How does a binder cover a greasy, aromatic patch while also suiting the acidic and basic side chains around it? That is the problem posed by this largely helical site on the Bacillus phosphocarrier protein HPr. All structures and binding effects here are computed estimates that experiments would have to confirm.

Our target: MRIEKNLIVTRKDGIYARPASEIVDGLKDYSCSVEFIFNDKKINAKSILQLMGLAVKRGAEIHVILDGEDADDALVFMQWFFK

Our starting nanobody: EVQLLESGGGEVQPGGSLRLSCAASGFTVSTYDMSWYRQAPGKQREWVSTIAPDGDIWYAESVKGRFTISRDNAKNTLYLQMSSLRAEDTAVYYCAALSAARTFVNPFRADSYQYWGQGTLVTVKP

Modelled complex:
């Protein structure tokens, strides 16, 4: 199952150290792949170094690609995280 | 001491409705992520719905449009209104609480939850 969705980064710190670690921790037990696209860069959202290297600031829109059996569950988490 | 007490389970025909209650003590429901989970025989506990302290509400796709979570802060009680019930909704339903003081813990995983009720059985007859 493949899902694509645009999300707004609502965290005050964007996707830096603490939000990046929280994303990785929240996604660690989903079996699906999760990728973020921002400024034509595609990264693995389960990698803290790749997330931080994306340098996404608050208010930016990212494109999220989820692919696997539990992609719909992982999307619910991502939507909650950026609520 | 934290306690969660579910009630309202029973037998119902397909298409029927039930309302579950979860009376909480030892904490204030409006300061916790409050969730319903369910467990069918031989299956893992499955997330059903969450209401956050700020009132945001989340549903599993399998129940969206049929189930409604709510809370009554004056009674310190969580509710799940179930309608259009199907055989696959048959399960023991659990109330669970996660302190919002631990920010950004994933509330859609059973492993995140600190407190659990004993459960109430819902049976949807074939």
């Amino acid at each position: 199952m493949r899902i694509e969705k645009n999300l707004i980064v609502t965290r005050k710190d964007g996707i830096y150290a603490r939000p990046a670690s929280e994303i990785v921790d929240g996604l660690k037990d989903y079996s699906c792949s999760v990728e973020f696209i921002f400024n034509d860069k595609k990264i693995n959202a389960k990698s803290i170094l790749q997330l931080m290297g994306l340098a996404v600031k608050r208010g930016a829109e990212i494109h999220v690609i989820l692919d696997g059996e539990d992609a719909d569950d992982a999307l619910v988490f991502m939507q909650w995280f950026f609520k | 001491e934290v306690q969660l007490l579910e009630s309202g389970g029973g037998e119902v025909q397909p298409g029927g409705s039930l309302r579950l209650s979860c009376a909480a003590s030892g904490f204030t429901v409006s300061t916790y992520d409050m969730s319903w989970y369910r467990q069918a025989p031989g299956k893992q506990r499955e997330w059903v719905s969450t209401i956050a302290p700020d009132g945001d509400i989340w549903y599993a796709e399998s129940v969206k449009g049929r189930f409604t979570i709510s809370r009554d802060n004056a009674k310190n009680t969580l509710y799940l209104q179930m309608s259009s019930l199907r055989a696959e909704d048959t399960a023991v339903y659990y109330c669970a609480a996660l302190s919002a003081a631990r920010t950004f813990v994933n509330p859609f995983r059973a492993d995140s939850y600190q407190y659990w009720g004993q459960g109430t059985l819902v049976t949807v007859k074939p």

Numbering runs sequentially along each chain, without an antibody scheme. Every mutation is in the nanobody, and each mutant is made from and compared with the baseline, the best design so far.

## Pro107Glu

Does Pro107Glu, in CDR3, give the target a stronger partner than the starting design? No, a far weaker one is predicted. The proline rests against the target's Trp80, whereas the mutant finds no reliable binding arrangement. A charged, flexible glutamate is probably a poor substitute for a ring that offers nonpolar surface and stiffens the loop.

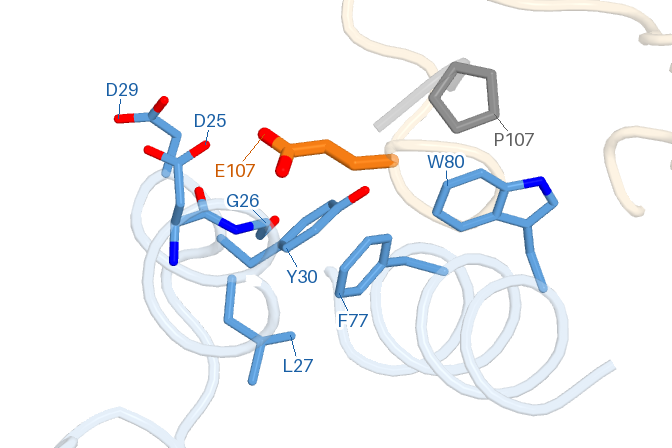
Pro107Glu laid onto the earlier pose near target Phe77 and Trp80, with the old side chain gray, the new orange and target residues blue. Throughout, dashed lines are the polar contacts of just the one model drawn; only those that persist from model to model count as bonds in the text.

## Trp58Gln

True or false: Trp58Gln and the baseline bind about equally? False; the mutant is predicted to bind worse. This CDR2 tryptophan lies against the target's Gln79, Trp80 and Lys83. With glutamine the complex becomes uncertain, plausibly because a small polar amide cannot cover as much surface as an indole.

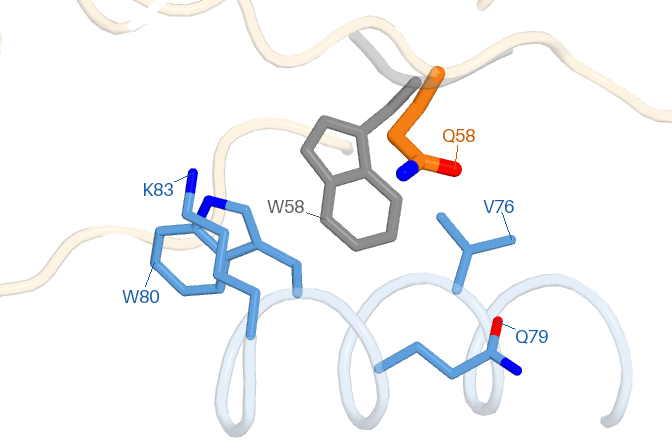
Trp58Gln beside target Val76, Gln79, Trp80 and Lys83.

## Thr103Ile and Phe108His

What's the verdict on Thr103Ile with Phe108His, both in CDR3? Unfavorable: much weaker predicted binding, with no dependable pose. Thr103 only grazes the target's Glu22, while Phe108 nestles against its Val76, Phe77 and Trp80. A polar histidine in that greasy spot is the likelier culprit, though the pair leaves this unproven.

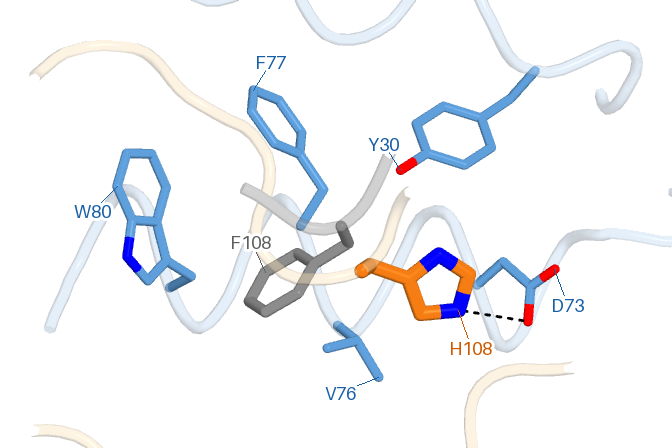
Phe108His beside target Val76, Phe77 and Trp80.

## Asn106Ala and Pro107Phe

Would Asn106Ala with Pro107Phe be a gain or a loss? A large predicted loss, and the mutant cannot be placed reliably. In CDR3, Asn106 hydrogen-bonds to the target's Tyr30 and Gly26 backbone and touches its Phe77. Alanine's side chain cannot make those bonds, and phenylalanine trades proline's constraint for bulk, so either could be responsible.

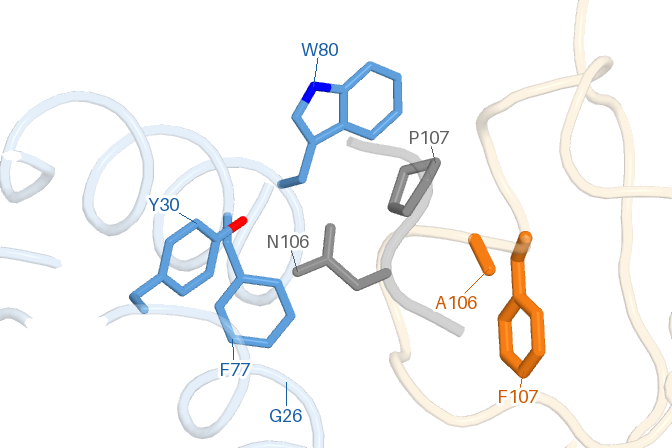
Asn106Ala and Pro107Phe near target Gly26, Tyr30, Phe77 and Trp80.

## Asp111Arg

Can you tell me whether Asp111Arg tends to improve or spoil binding? It is predicted to improve it greatly. The CDR3 aspartate has no lasting contact, but arginine forms salt bridges with the target's Asp25 and Asp29, hydrogen-bonds to the former's backbone and leans on the latter. Pairing with two acids apparently outweighs the like charge of the target's nearby Lys28. This mutant becomes the baseline.

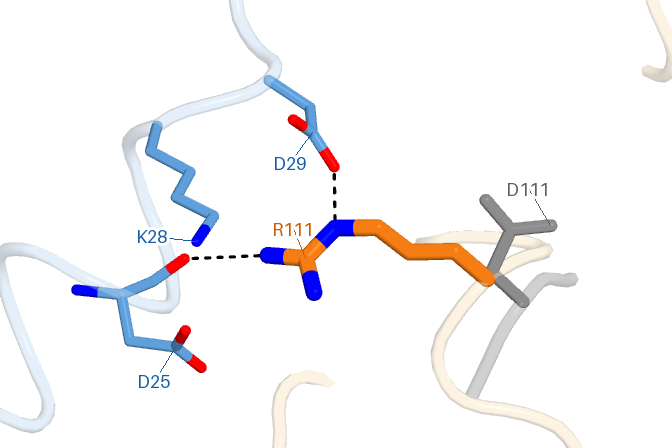
Asp111Arg beside target Asp25, Lys28 and Asp29.

## Phe108Tyr and Arg111Ile

Does Phe108Tyr with Arg111Ile make a stronger partner than our new baseline? No, it is modelled as far weaker, with no settled pose. Isoleucine cannot keep the salt bridges to the target's Asp25 and Asp29, and tyrosine may force a hydroxyl into the hydrophobic patch. We cannot separate the two effects.

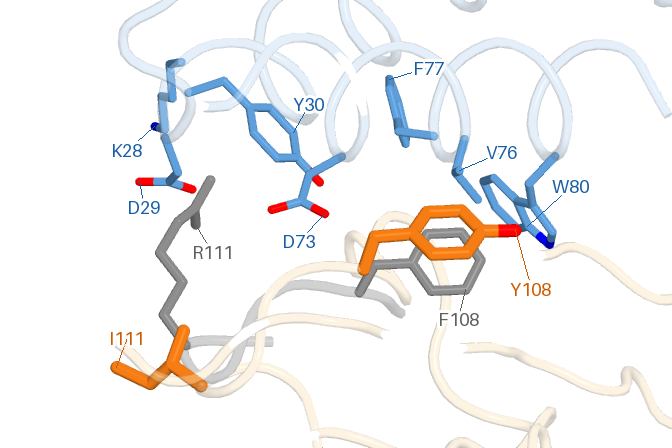
Phe108Tyr and Arg111Ile near target Asp29, Val76, Phe77 and Trp80.

## Asn106Tyr

Suppose I claim that Asn106Tyr leaves binding about the same: true or false? False; predicted binding is far worse, and no trustworthy complex emerges. Tyrosine can hydrogen-bond, but it is probably too long for the space asparagine occupies among the target's Gly26, Tyr30 and Phe77.

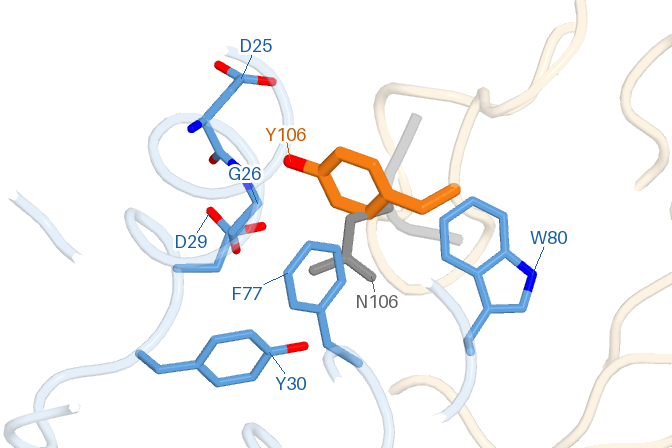
Asn106Tyr beside target Gly26, Tyr30 and Phe77.

## Asp56Leu

What's your verdict on Asp56Leu, in CDR2? Indifferent: no real change is predicted. Aspartate forms a salt bridge with the target's Lys83, and leucine lies against that same residue instead. Lysine has both a charged tip and a hydrocarbon stem, so one contact may compensate for the other. The baseline keeps Asp56.

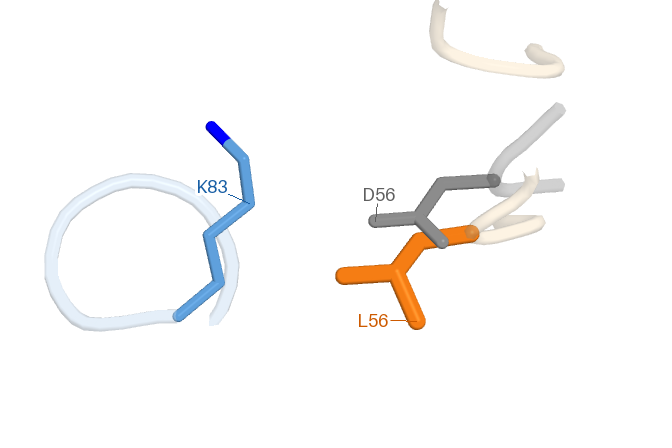
Asp56Leu beside target Lys83.

## Asn106Val

Is Asn106Val a gain or a loss? A large computed loss. Valine still touches the target's Phe77 but gives up the hydrogen bonds to Gly26 and Tyr30. Elsewhere, Phe104 parts from the target's Arg11, and Arg111 no longer presses against its Asp29 or sits near Lys28. Since valine is close to asparagine in size, the amide itself seems to matter.

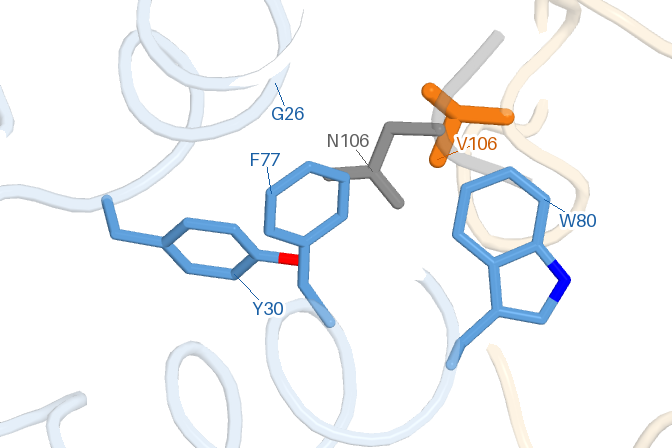
Asn106Val beside target Gly26, Tyr30 and Phe77.

## Arg109His and Arg111Gly

Does Arg109His with Arg111Gly tend to improve or spoil binding? It seems to do neither in the prediction, so the baseline stands. In CDR3, histidine still touches the target's Asp29 but loses Arg109's salt bridge and backbone hydrogen bond there, along with its Tyr30 contact. Gly111 makes no lasting contact.

Meanwhile, Phe104 gains the target's Asp25 and Phe77, and Asn106 switches a hydrogen bond from target Gly26 to Asp29. These shifts, or the replacement of Arg109 itself, may offset losing Arg111.

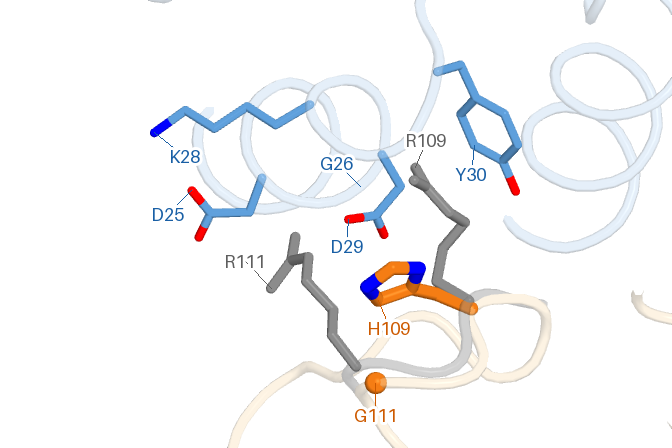
Arg109His and Arg111Gly near target Asp25, Asp29 and Tyr30.

## Arg109Ile

Could you check whether Arg109Ile gives the target a stronger partner? Yes, a stronger one is predicted, and it becomes the baseline. Isoleucine gives up the salt bridge and backbone hydrogen bond to the target's Asp29, yet stays against Asp29 and Tyr30. Phe104 also trades the target's Arg11 for Phe77. Perhaps, with Arg111 already pairing with that acid, compact packing serves better than another positive charge.

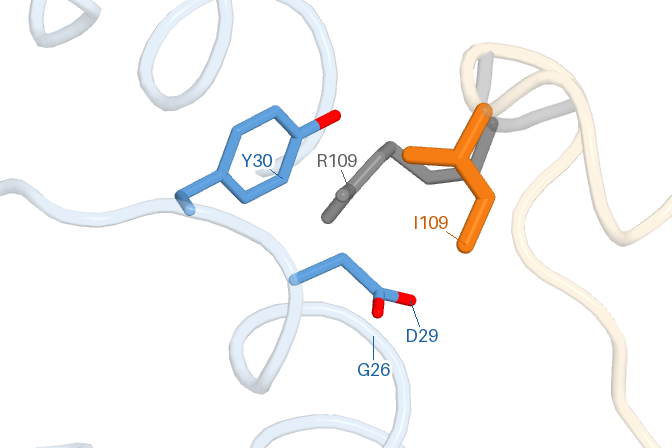
Arg109Ile beside target Gly26, Asp29 and Tyr30.

## Phe104Tyr and Asn106Trp

True or false: Phe104Tyr with Asn106Trp binds about as well as the baseline? False; it is expected to bind far worse, and its placement is uncertain. Phe104, in CDR3, contacts the target's Glu22, Phe77, Trp80 and Phe81. Earlier results at position 106 make bulky tryptophan the suspect, leaving the tyrosine's own effect unknown.

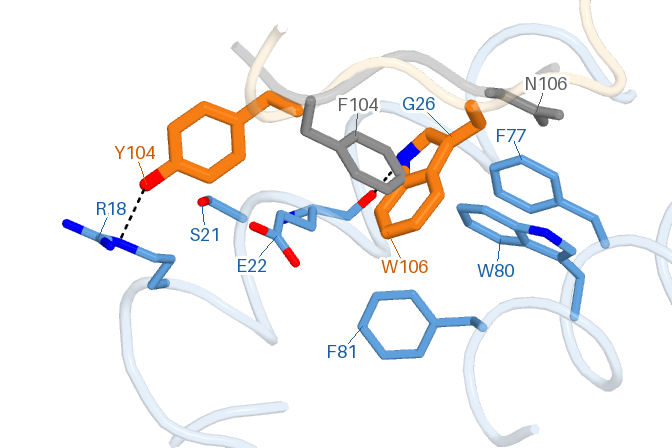
Phe104Tyr and Asn106Trp near target Glu22, Gly26, Phe77 and Phe81.

## Asn106Phe

What's the verdict on Asn106Phe? Unfavorable: much weaker modelled binding, without a convincing pose. A phenyl ring might seem a good neighbor for the target's Phe77, but it cannot replace the hydrogen bonds to Gly26 and Tyr30, and it may crowd them.

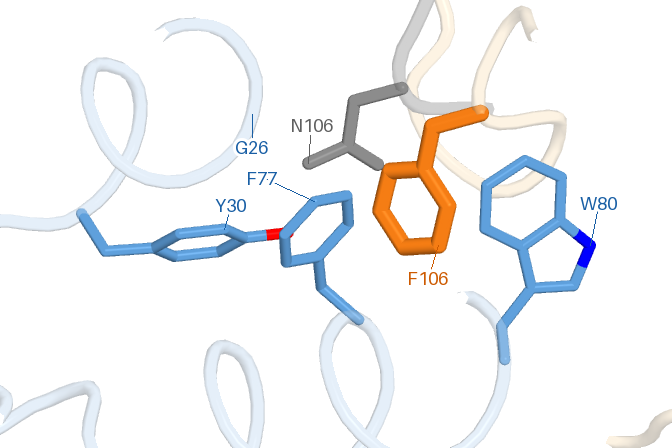
Asn106Phe beside target Gly26, Tyr30 and Phe77.

## Phe108Met and Arg111Thr

Would Phe108Met with Arg111Thr be a gain or a loss? A large predicted loss. Methionine keeps contact with the target's Val76, Phe77 and Trp80, but threonine only brushes its Asp29, where arginine makes a salt bridge. The bridge from CDR2's Asp54 to target Lys83 also disappears. This mutant alone cannot apportion the blame.

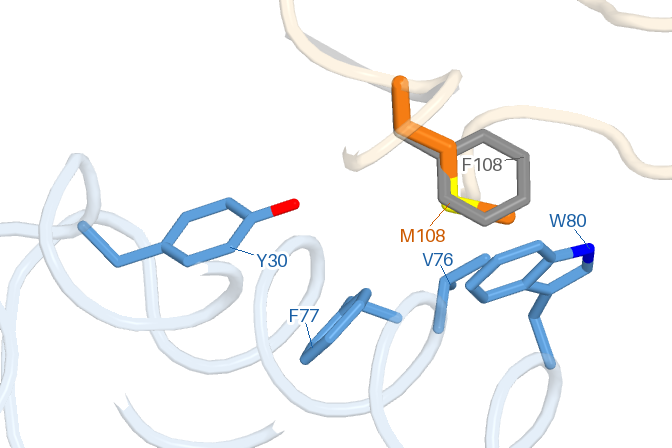
Phe108Met beside target Val76, Phe77 and Trp80.

## Phe108Met

Does Phe108Met by itself tend to improve or spoil binding? It is predicted to spoil it badly, even with Arg111 present. Methionine touches the same three target residues as phenylalanine, and Asp54 again loses target Lys83. Touching the same neighbors need not mean fitting equally well: a flat, rigid ring probably suits this aromatic patch better than a flexible chain.

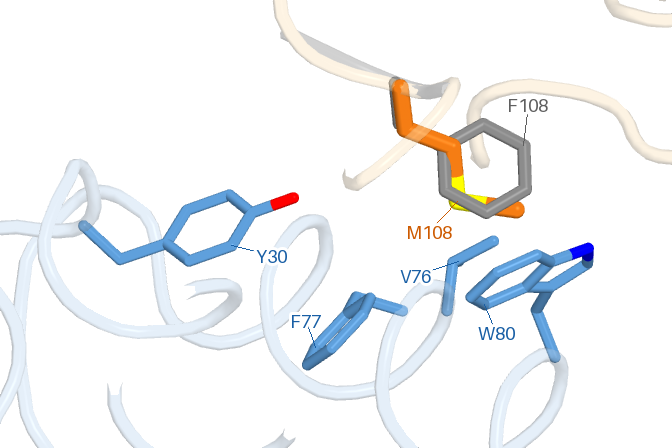
Phe108Met near target Tyr30, Val76, Phe77 and Trp80.

## Phe104Asn and Pro107Tyr

Does Phe104Asn with Pro107Tyr make a stronger partner? No, a far weaker one is computed, with no clear binding arrangement. Both original residues touch the target's Trp80. Asparagine removes aromatic surface, while tyrosine adds bulk and may loosen the loop; either or both could explain the result.

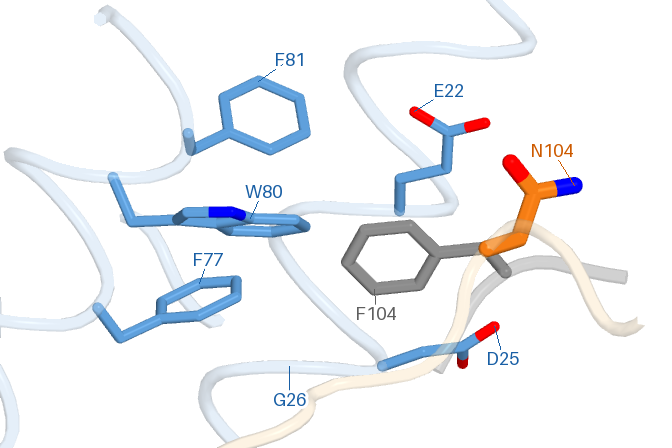
Phe104Asn beside target Glu22, Phe77, Trp80 and Phe81.

## Asp33Asn and Phe104Tyr

I claim that Asp33Asn with Phe104Tyr matches the baseline: true or false? False; it is predicted to bind better, and both mutations carry forward. Position 33, in CDR1, has no lasting contact before or after. Tyr104 keeps the target's Glu22 and Phe81, leaves Phe77 and Trp80, and reaches Arg11. The nanobody's Arg111 regains its salt bridge and backbone hydrogen bond to target Asp25 and now touches Lys28.

The hydroxyl may suit this polar edge, or removing a negative charge may help near an acidic surface. Neither mutation can take the credit alone.

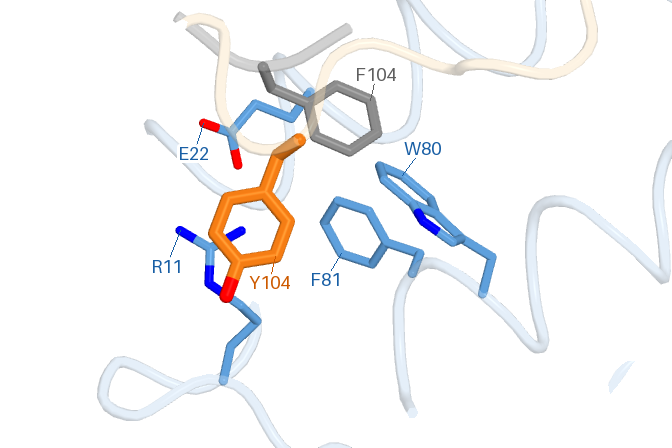
Phe104Tyr near target Arg11, Glu22, Trp80 and Phe81, with the old binder laid onto the new pose.

## Pro107Gly

What's the verdict on Pro107Gly? Unfavorable: far weaker predicted binding, and no reliable complex. Glycine brings neither charge nor bulk, which suggests that proline itself matters, through its contact with the target's Trp80, its hold on the loop, or both.

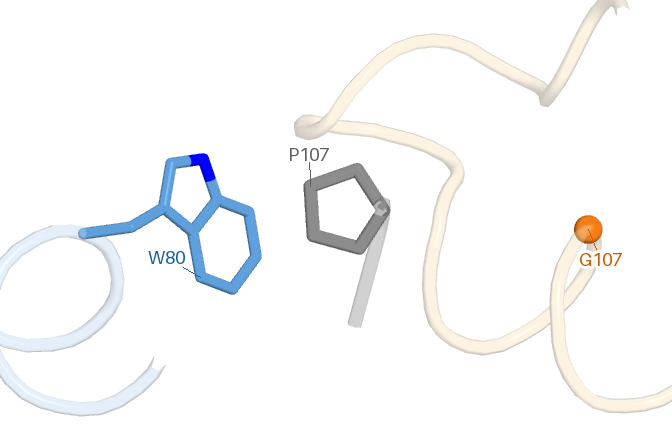
Pro107Gly laid onto the earlier pose beside target Trp80.

## What this target wants

The best design carries Asp33Asn, Phe104Tyr, Arg109Ile and Asp111Arg. Its interface is modelled with confidence, and it is predicted to bind far better than the start.

Its sequence: EVQLLESGGGEVQPGGSLRLSCAASGFTVSTYNMSWYRQAPGKQREWVSTIAPDGDIWYAESVKGRFTISRDNAKNTLYLQMSSLRAEDTAVYYCAALSAARTYVNPFIARSYQYWGQGTLVTVKP

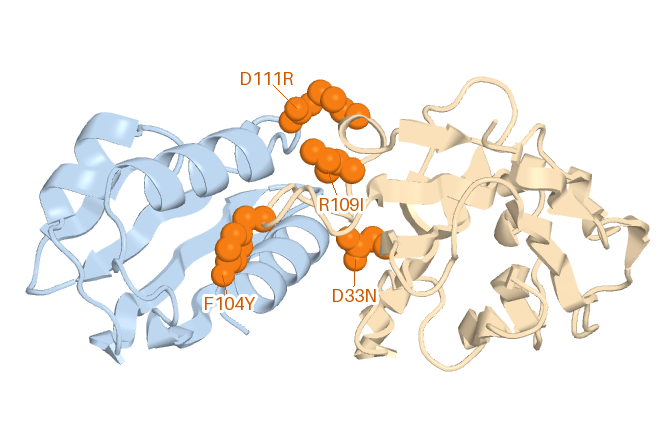
The whole final complex, with the target pale blue, the binder pale orange and side chains that differ from the start as orange spheres.

The predictions favor rings over the target's Val76, Phe77 and Trp80 patch: tryptophan at nanobody position 58, proline at 107 and phenylalanine at 108, with framework Trp47 alongside. At 106 they favor asparagine, whose small amide bonds to the target's Gly26 and Tyr30.

Around that core, they favor arginine at 111, facing the target's Asp25 and Asp29, and isoleucine over arginine at 109. Position 104 appears to suit an aromatic ring, with tyrosine favored in combination with Asn33. Position 56 accepts aspartate or leucine.

They argue against nonpolar or bulky residues at 106, against replacing Pro107, and against trading the rings at 58 and 108 for flexible chains, even when the same neighbors remain in contact.